# Designing a minibinder against a Wallemia sulfiredoxin

A tryptophan sits on a strand of this sulfiredoxin from Wallemia, offering its broad indole ring to a binder. The site around it includes several phenylalanines, proline-containing loops and a scattering of charged side chains. Here a script mutated a 66-residue, three-helix minibinder aimed at that surface, and each mutant was compared with the baseline, the best design up to that point. All structures and binding outcomes were computed, and none was measured.

Target sequence: MTTLPNTSVFQASERSDNVHDEEVPMRVINRPFPPELDEAKVERFMRDYEEGDTFTPIEIWRARNAQGQSFYFSFGGCHRYEAAKRLKRETIRSRIVDVPSTTIRAHLGTSSPV

Starting binder: GPSPIEAFLDWLQELSVEELREIREFARRQIERDPDDDNNAYQLREVLPYIEALIRDREREEAKKQ

In silico complex, binder last:
């Protein structure tokens, strides 16, 4: 059984223990550092998007703060992200990595596994 | 609300020295795993100095209490 083209990338969990691919809303992604963009490369990605190409997922750190709020930080994939942003896409294909969080440990205390 | 860099730094400020050491190693492993990713090594390398400075601050504070 073949997967749909836009779901085939979401099999990343089969390749890594703590990694999985999914579509992440663009509005929740935080990029802490400004990108260094090659405009021709962005335009190429935009054309590929419009032609229905599937890109390698951008990597996202999923973190939680002390209040239990989730944050999605992105450090790489600046041309893929910028292309999706210019095309006003609602989501972007992402590879999510759950990073360690004090919120889980603090909530469970020393009497629970971390 | 806060800018993306402010949110990131605020989150790092909440971490213990042990968690900061874990995040540092996690970032190092990601750089090694994906060195050719589009701009990934550049931005992750900029993260490491912030993490290392926080680790040093935490260690100095613990040393003062000893």
């Amino acid at each position: 059984m073949t997967t749909l083209p836009n779901t085939s990338v979401f099999q990343a969990s089969e390749r890594s223990d703590n990694v999985h691919d999914e579509e992440v809303p663009m509005r929740v992604i935080n990029r802490p550092f400004p990108p260094e963009l090659d405009e021709a490369k962005v335009e190429r990605f935009m054309r590929d998007y419009e032609e229905g190409d599937t890109f390698t997922p951008i990597e996202i750190w999923r973190a939680r703060n002390a209040q239990g709020q989730s944050f999605y930080f992105s450090f790489g994939g600046c041309h893929r992200y910028e292309a999706a942003k210019r095309l006003k896409r609602e989501t972007i294909r992402s590879r999510i990595v759950d990073v360690p969080s004090t919120t889980i440990r603090a909530h469970l205390g020393t009497s629970s596994p971390v | 609300g806060p800018s993306p860099i402010e949110a990131f730094l605020d989150w790092l400020q909440e971490l213990s020295v042990e968690e900061l050491r874990e995040i540092r190693e996690f970032a190092r492993r990601q750089i090694e795993r994906d060195p050719d990713d589009d701009n990934n090594a550049y931005q992750l390398r900029e993260v490491l100095p912030y993490i290392e400075a926080l680790i040093r601050d935490r260690e100095r504070e613990e040393a003062k209490k000893q």

In the starting model, the binder's first helix laid Ile5, Phe8 and Trp11 across a target surface including Pro32, Phe33, Phe73 and Phe75. Its second helix covered the target's Trp61, the following loop approached Gly77 and His79, and its third helix lay against Phe33 and Phe75.

## F8L/E19F/L44I

F8L/E19F/L44I was a poorer predicted binder than the starting design. Leu8 kept the contacts of the binder's Phe8 and added the target's Phe33, while Phe19 spread along the target's Pro100 to Thr102. In helix 3, Ile44 held the target's Phe75 but lost Trp61. That loss may have mattered, though no single mutation can be blamed.

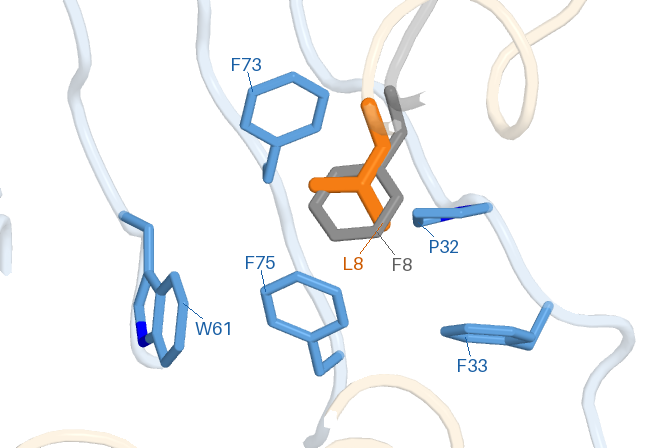
F8L beside the target's Pro32, Phe33, Trp61, Phe73 and Phe75, with the old side chain gray, the new one orange and target residues blue. The close-ups each come from a single predicted structure, whose polar contacts are dashed; the text follows the consensus of the predictions, so the two can differ.

## Q30S/N40P/E46D

Q30S/N40P/E46D left predicted binding essentially unchanged. The short Ser30 gave up the binder's hydrogen bonds to the target's Glu59 and Trp61, Pro40 only grazed Gly76, and Asp46 fell short of Phe33. New contacts between helix 2 and the target's Pro100 and Ser101 may have compensated. The starting design remained the baseline.

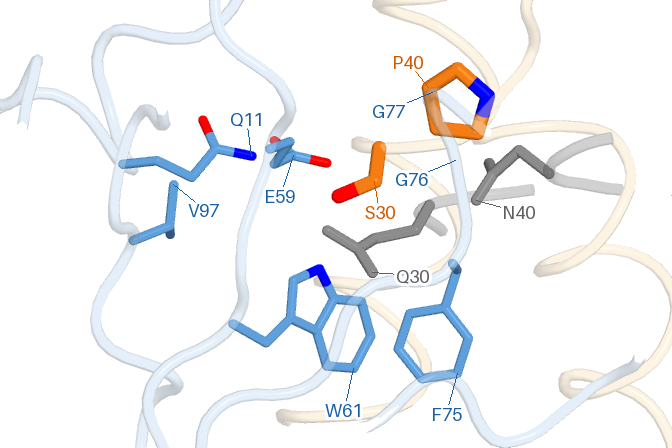
N40P and Q30S near the target's Glu59, Trp61, Phe75 and Gly76.

## E19R

E19R lowered predicted affinity. The binder's Glu19, in helix 2, had rested against the target's Thr102, whereas arginine hydrogen-bonded to it and also reached Pro100. These extra contacts do not explain the decline, but a positive charge near the target's Arg105 may have been unfavorable.

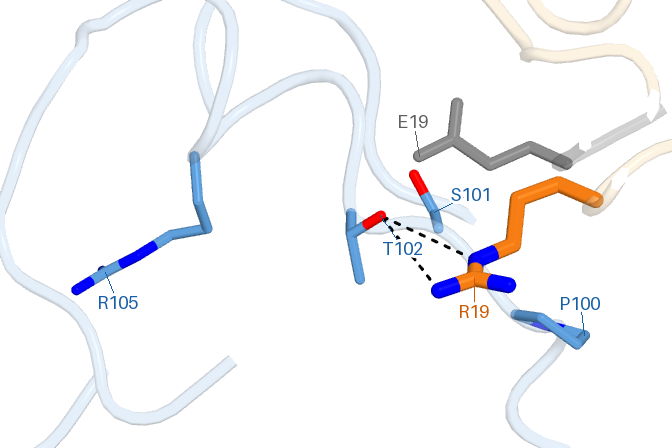
E19R with the target's Pro100, Ser101, Thr102 and Arg105.

## A27T

A27T outperformed the starting design in silico and became the baseline. In helix 2, alanine had lain against the target's Trp61, which threonine only brushed. Elsewhere, the binder's Ala7 gained the target's Phe73, and its Leu15 and Glu22 reached Pro100. The larger, branched side chain may have helped indirectly by adjusting how the helices sat.

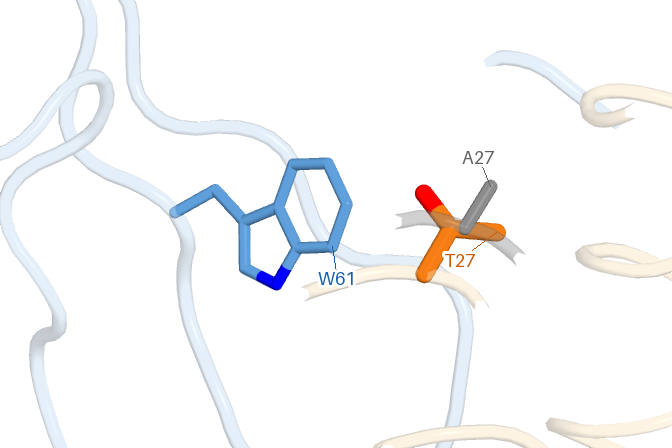
A27T next to the target's Trp61.

## F8A

F8A sharply reduced predicted binding. The binder's Phe8 had projected from helix 1 into a cluster formed by the target's Pro32, Trp61, Phe73 and Phe75. With alanine there, the binder could not be placed reliably. A methyl group probably leaves too much of this hydrophobic space empty.

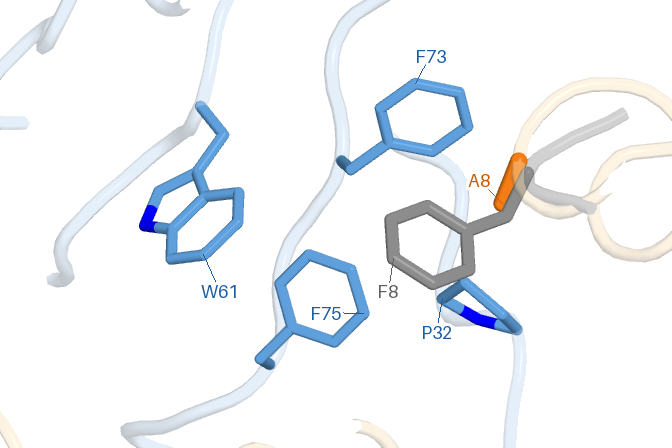
F8A among the target's Pro32, Trp61, Phe73 and Phe75.

## E18D/L44N/E62D

The modelled interaction got weaker with E18D/L44N/E62D. Binder positions 18 and 62 had no persistent contact with the target before or after. Leu44 had touched the target's Phe75, and the polar asparagine did not. That is a plausible cause, although aspartate also favors helices less than glutamate does.

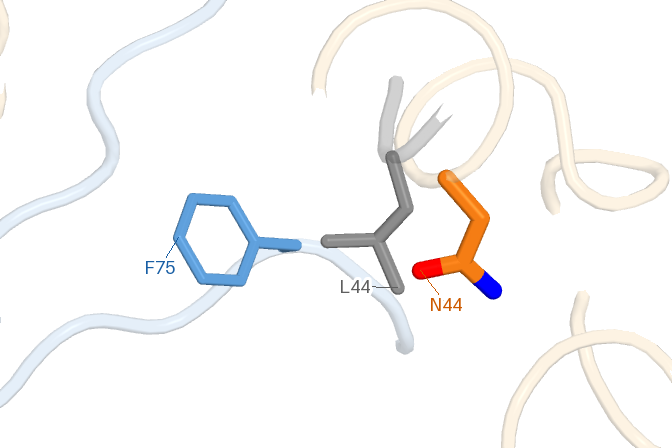
L44N beside the target's Phe75.

## D38N

D38N made no appreciable difference to predicted affinity, and the baseline stood. The binder's loop residue Asp38 had hydrogen-bonded to the target's His79, while the neutral asparagine found no lasting partner. That bond and the negative charge seemed dispensable in this design.

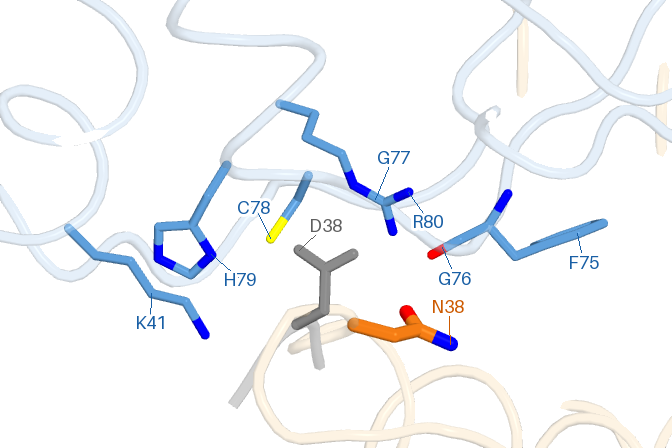
D38N near the target's Lys41 and the stretch from Phe75 to Arg80.

## Q30K

Q30K was a better predicted binder and joined A27T in the baseline. Gln30, in helix 2, had simply lain against the target's Glu59. Lysine formed a salt bridge with it, while the binder's Arg33 lost its own bridge to that residue. Lysine may be the better-placed partner, despite coming close to the target's positive Arg95.

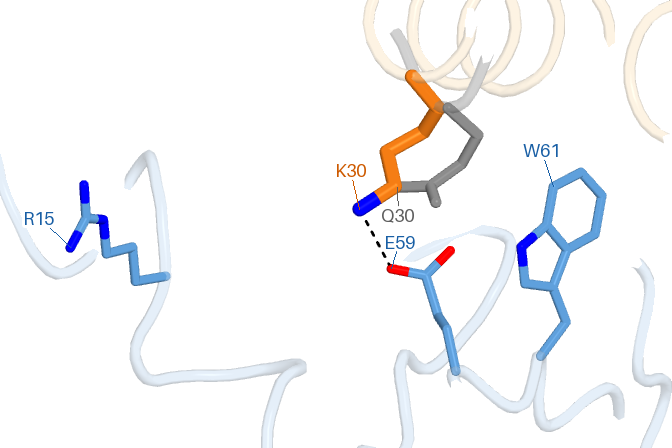
Q30K with the target's Arg15, Glu59 and Trp61.

## E22Q

Predicted affinity fell steeply with E22Q. The binder's Glu22, in helix 2, had leaned against the target's Pro100 and hydrogen-bonded to both the backbone and side chain of Ser101. Glutamine only skimmed Pro100 and Thr7. The two residues are nearly the same size, so the carboxylate's strength as a hydrogen-bond acceptor probably mattered in this baseline.

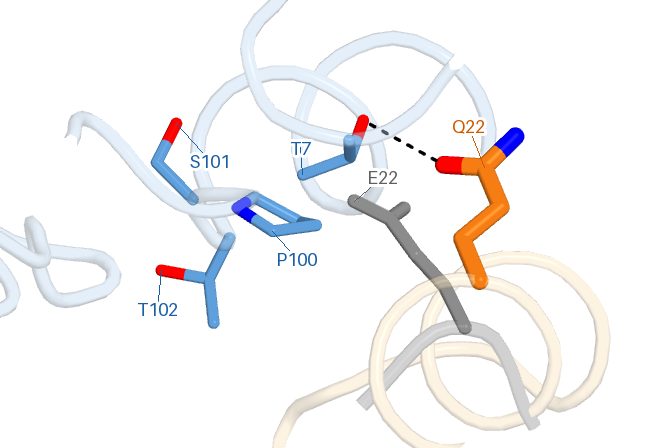
E22Q near the target's Thr7, Pro100, Ser101 and Thr102.

## W11N

W11N underperformed by a wide margin in silico. The binder's Trp11, in helix 1, had spanned the target's Ala63, Phe73, Val99 and Pro100. In the mutant the binder shifted: Asn11 bonded to the backbone of the target's Ala106, and the start of helix 1 left Asn30, Pro32 and Phe33. The large ring apparently helped hold the whole helix in position.

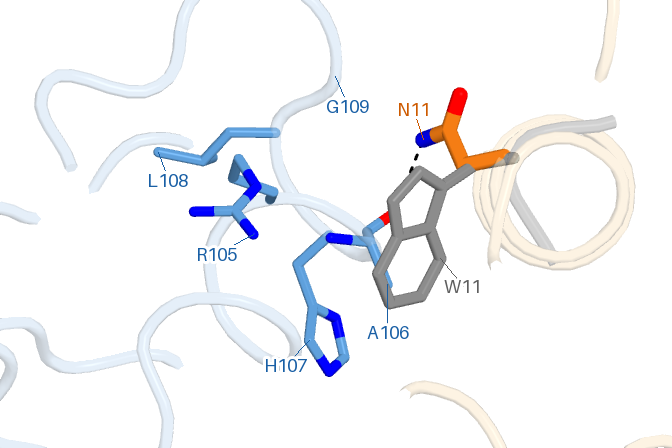
W11N, with the old binder laid onto the new pose, beside the target's Arg105 to Gly109.

## F26L

Predicted binding held steady with F26L, which was not carried forward. Phe26, in helix 2, had touched the target's Trp61 and Val97, and leucine kept only Trp61. A smaller hydrophobic side chain seemed sufficient here.

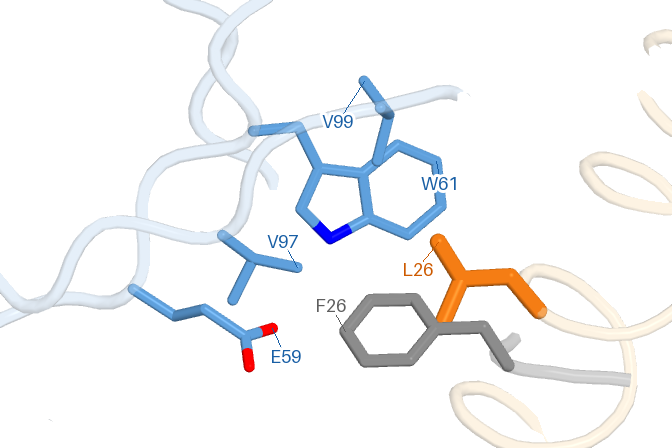
F26L with the target's Glu59, Trp61, Val97 and Val99.

## E22A

E22A weakened the modelled interaction. Alanine still touched the target's Pro100 but could not reproduce the hydrogen bonds from the binder's Glu22 to Ser101, again suggesting a role for the carboxylate. The contacts do not clearly explain why alanine cost less than glutamine.

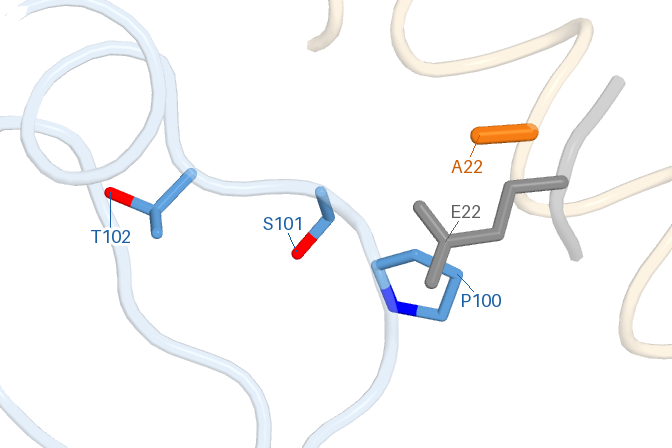
E22A beside the target's Pro100, Ser101 and Thr102.

## E14A

With E14A, predicted affinity stayed about level, so the baseline was kept. Glu14, in helix 1, had touched the target's Asn65 and bonded to the backbone of Ala66, and alanine did neither. Those contacts may have been worth little, or may have been offset as the binder's Phe8 reached the target's Phe33 and its Trp11 reached Trp61.

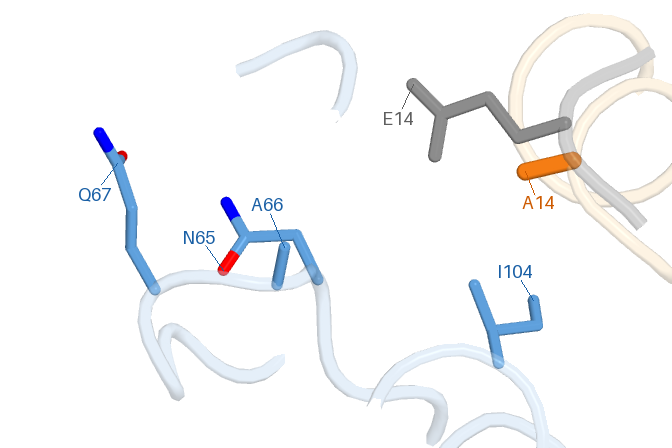
E14A near the target's Asn65, Ala66, Gln67 and Ile104.

## I5V/I23V/Y42F

I5V/I23V/Y42F reduced predicted binding. Each mutation trimmed a binder side chain. Val5 kept the target's Pro32 but lost Phe33, Val23 traded Trp61 and Val99 for Pro100, and Phe42 lacked the hydroxyl with which tyrosine could bond to Glu36. Any of these losses could have contributed.

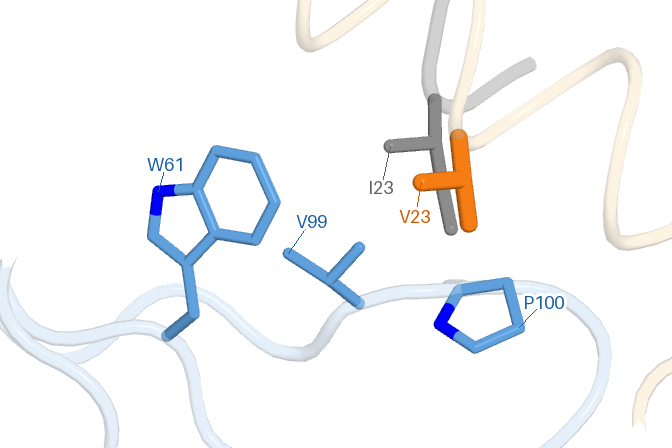
I23V with the target's Trp61, Val99 and Pro100.

## F8W/E19W/D38P

F8W/E19W/D38P was a much poorer predicted binder. Previously, the binder's Phe8 had sat in the target's aromatic cluster, Glu19 had touched Pro100, and Asp38 had met Lys41 and His79. The mutant had no dependable bound arrangement from which to read new contacts. Crowding by either tryptophan or a loop distorted by proline could be responsible.

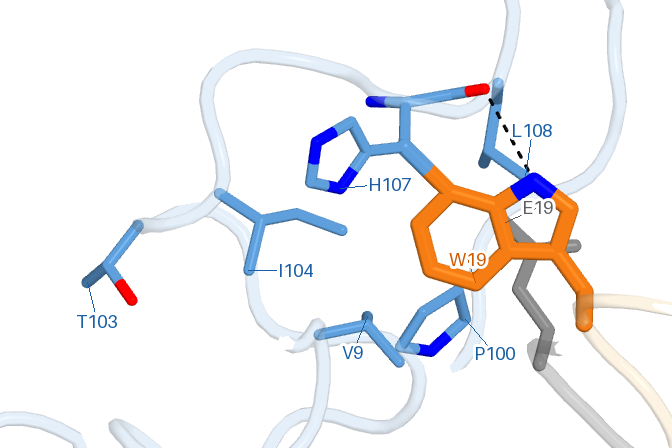
E19W near the target's Pro100, Thr103, Ile104, His107 and Leu108.

## Y42R/Q43E/Y50H

The modelled interaction got stronger with Y42R/Q43E/Y50H, and all three helix 3 mutations entered the baseline. Arg42 replaced tyrosine's hydrogen bond to the target's Glu36 with a salt bridge. Glu43 gave up glutamine's backbone bonds to the target's Phe33 and Pro34, instead pairing with Arg31 and bonding to the backbone of Gly76. His50 largely withdrew from the target's Phe33. Complementary charges are a likely explanation, but these mutations were never tried separately.

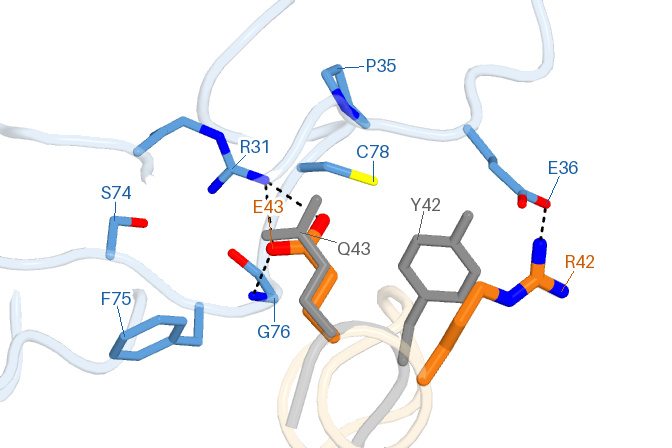
Q43E and Y42R with the target's Arg31, Glu36, Phe75 and Gly76.

## I5L/E22A/E46L

I5L/E22A/E46L matched the new baseline fairly closely in silico and was not retained. The binder's Leu5 preserved contact with the target's Pro32 and Phe33, Leu46 stayed against Phe33, and Ala22 lost the bonds to Ser101. Since E22A alone had hurt earlier, either the leucines compensated or the revised helix 3 made those bonds less important.

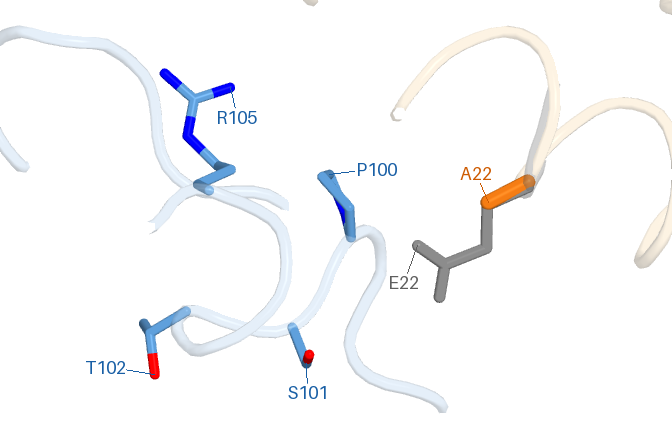
E22A near the target's Pro100, Ser101, Thr102 and Arg105.

## E18T

E18T had no clear effect on predicted binding, leaving the baseline in place. The binder's Glu18, in helix 2, had made only glancing contact with the target's Arg105, and threonine made no consistent contact. The position appeared peripheral.

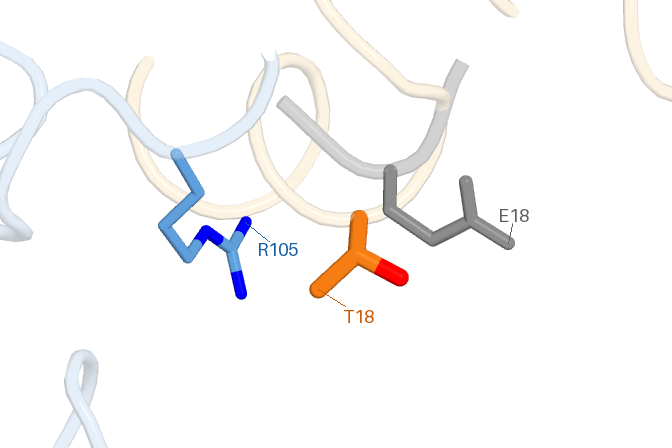
E18T beside the target's Arg105.

## The final design

The best design carried A27T/Q30K/Y42R/Q43E/Y50H. It was a far better predicted binder than the starting design, and its interface was modelled with confidence.

Final binder: GPSPIEAFLDWLQELSVEELREIREFTRRKIERDPDDDNNARELREVLPHIEALIRDREREEAKKQ

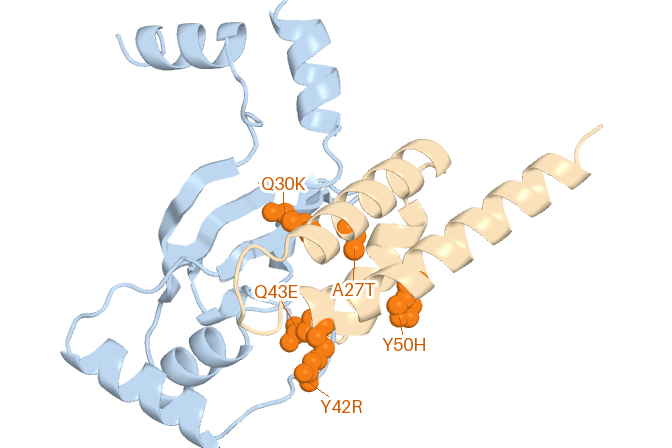
The final complex, with the target pale blue, the binder pale orange and side chains that differ from the start as orange spheres.

## What this target wants from a binder

The predictions favored large hydrophobic anchors on the binder's first helix: Phe8 among the target's Pro32, Trp61, Phe73 and Phe75, and Trp11 across Ala63, Phe73, Val99 and Pro100. The binder's Ile5, Ile23 and Leu44 supported them and look worth keeping hydrophobic and full-sized, though that evidence came from combined mutations. Position 26 accepted leucine, and position 27 did better with threonine than alanine, probably indirectly.

Around this core, the models favored matched charges. The binder's Lys30 paired with the target's Glu59 and, as part of a combined change, Arg42 paired with Glu36 and Glu43 with Arg31. Glutamate was the safest choice at binder position 22, facing the target's Ser101, although its value depended on context. It was also preferred at position 19, which ended up bridging to the target's Arg105.

The clearest things to avoid, by these predictions, were shrinking either anchor drastically, putting glutamine at binder position 22 and placing arginine at 19. The binder's Glu14, Glu18 and Asp38 each tolerated the single replacement tried alone, so a contact seen in a model was not always one the design depended on.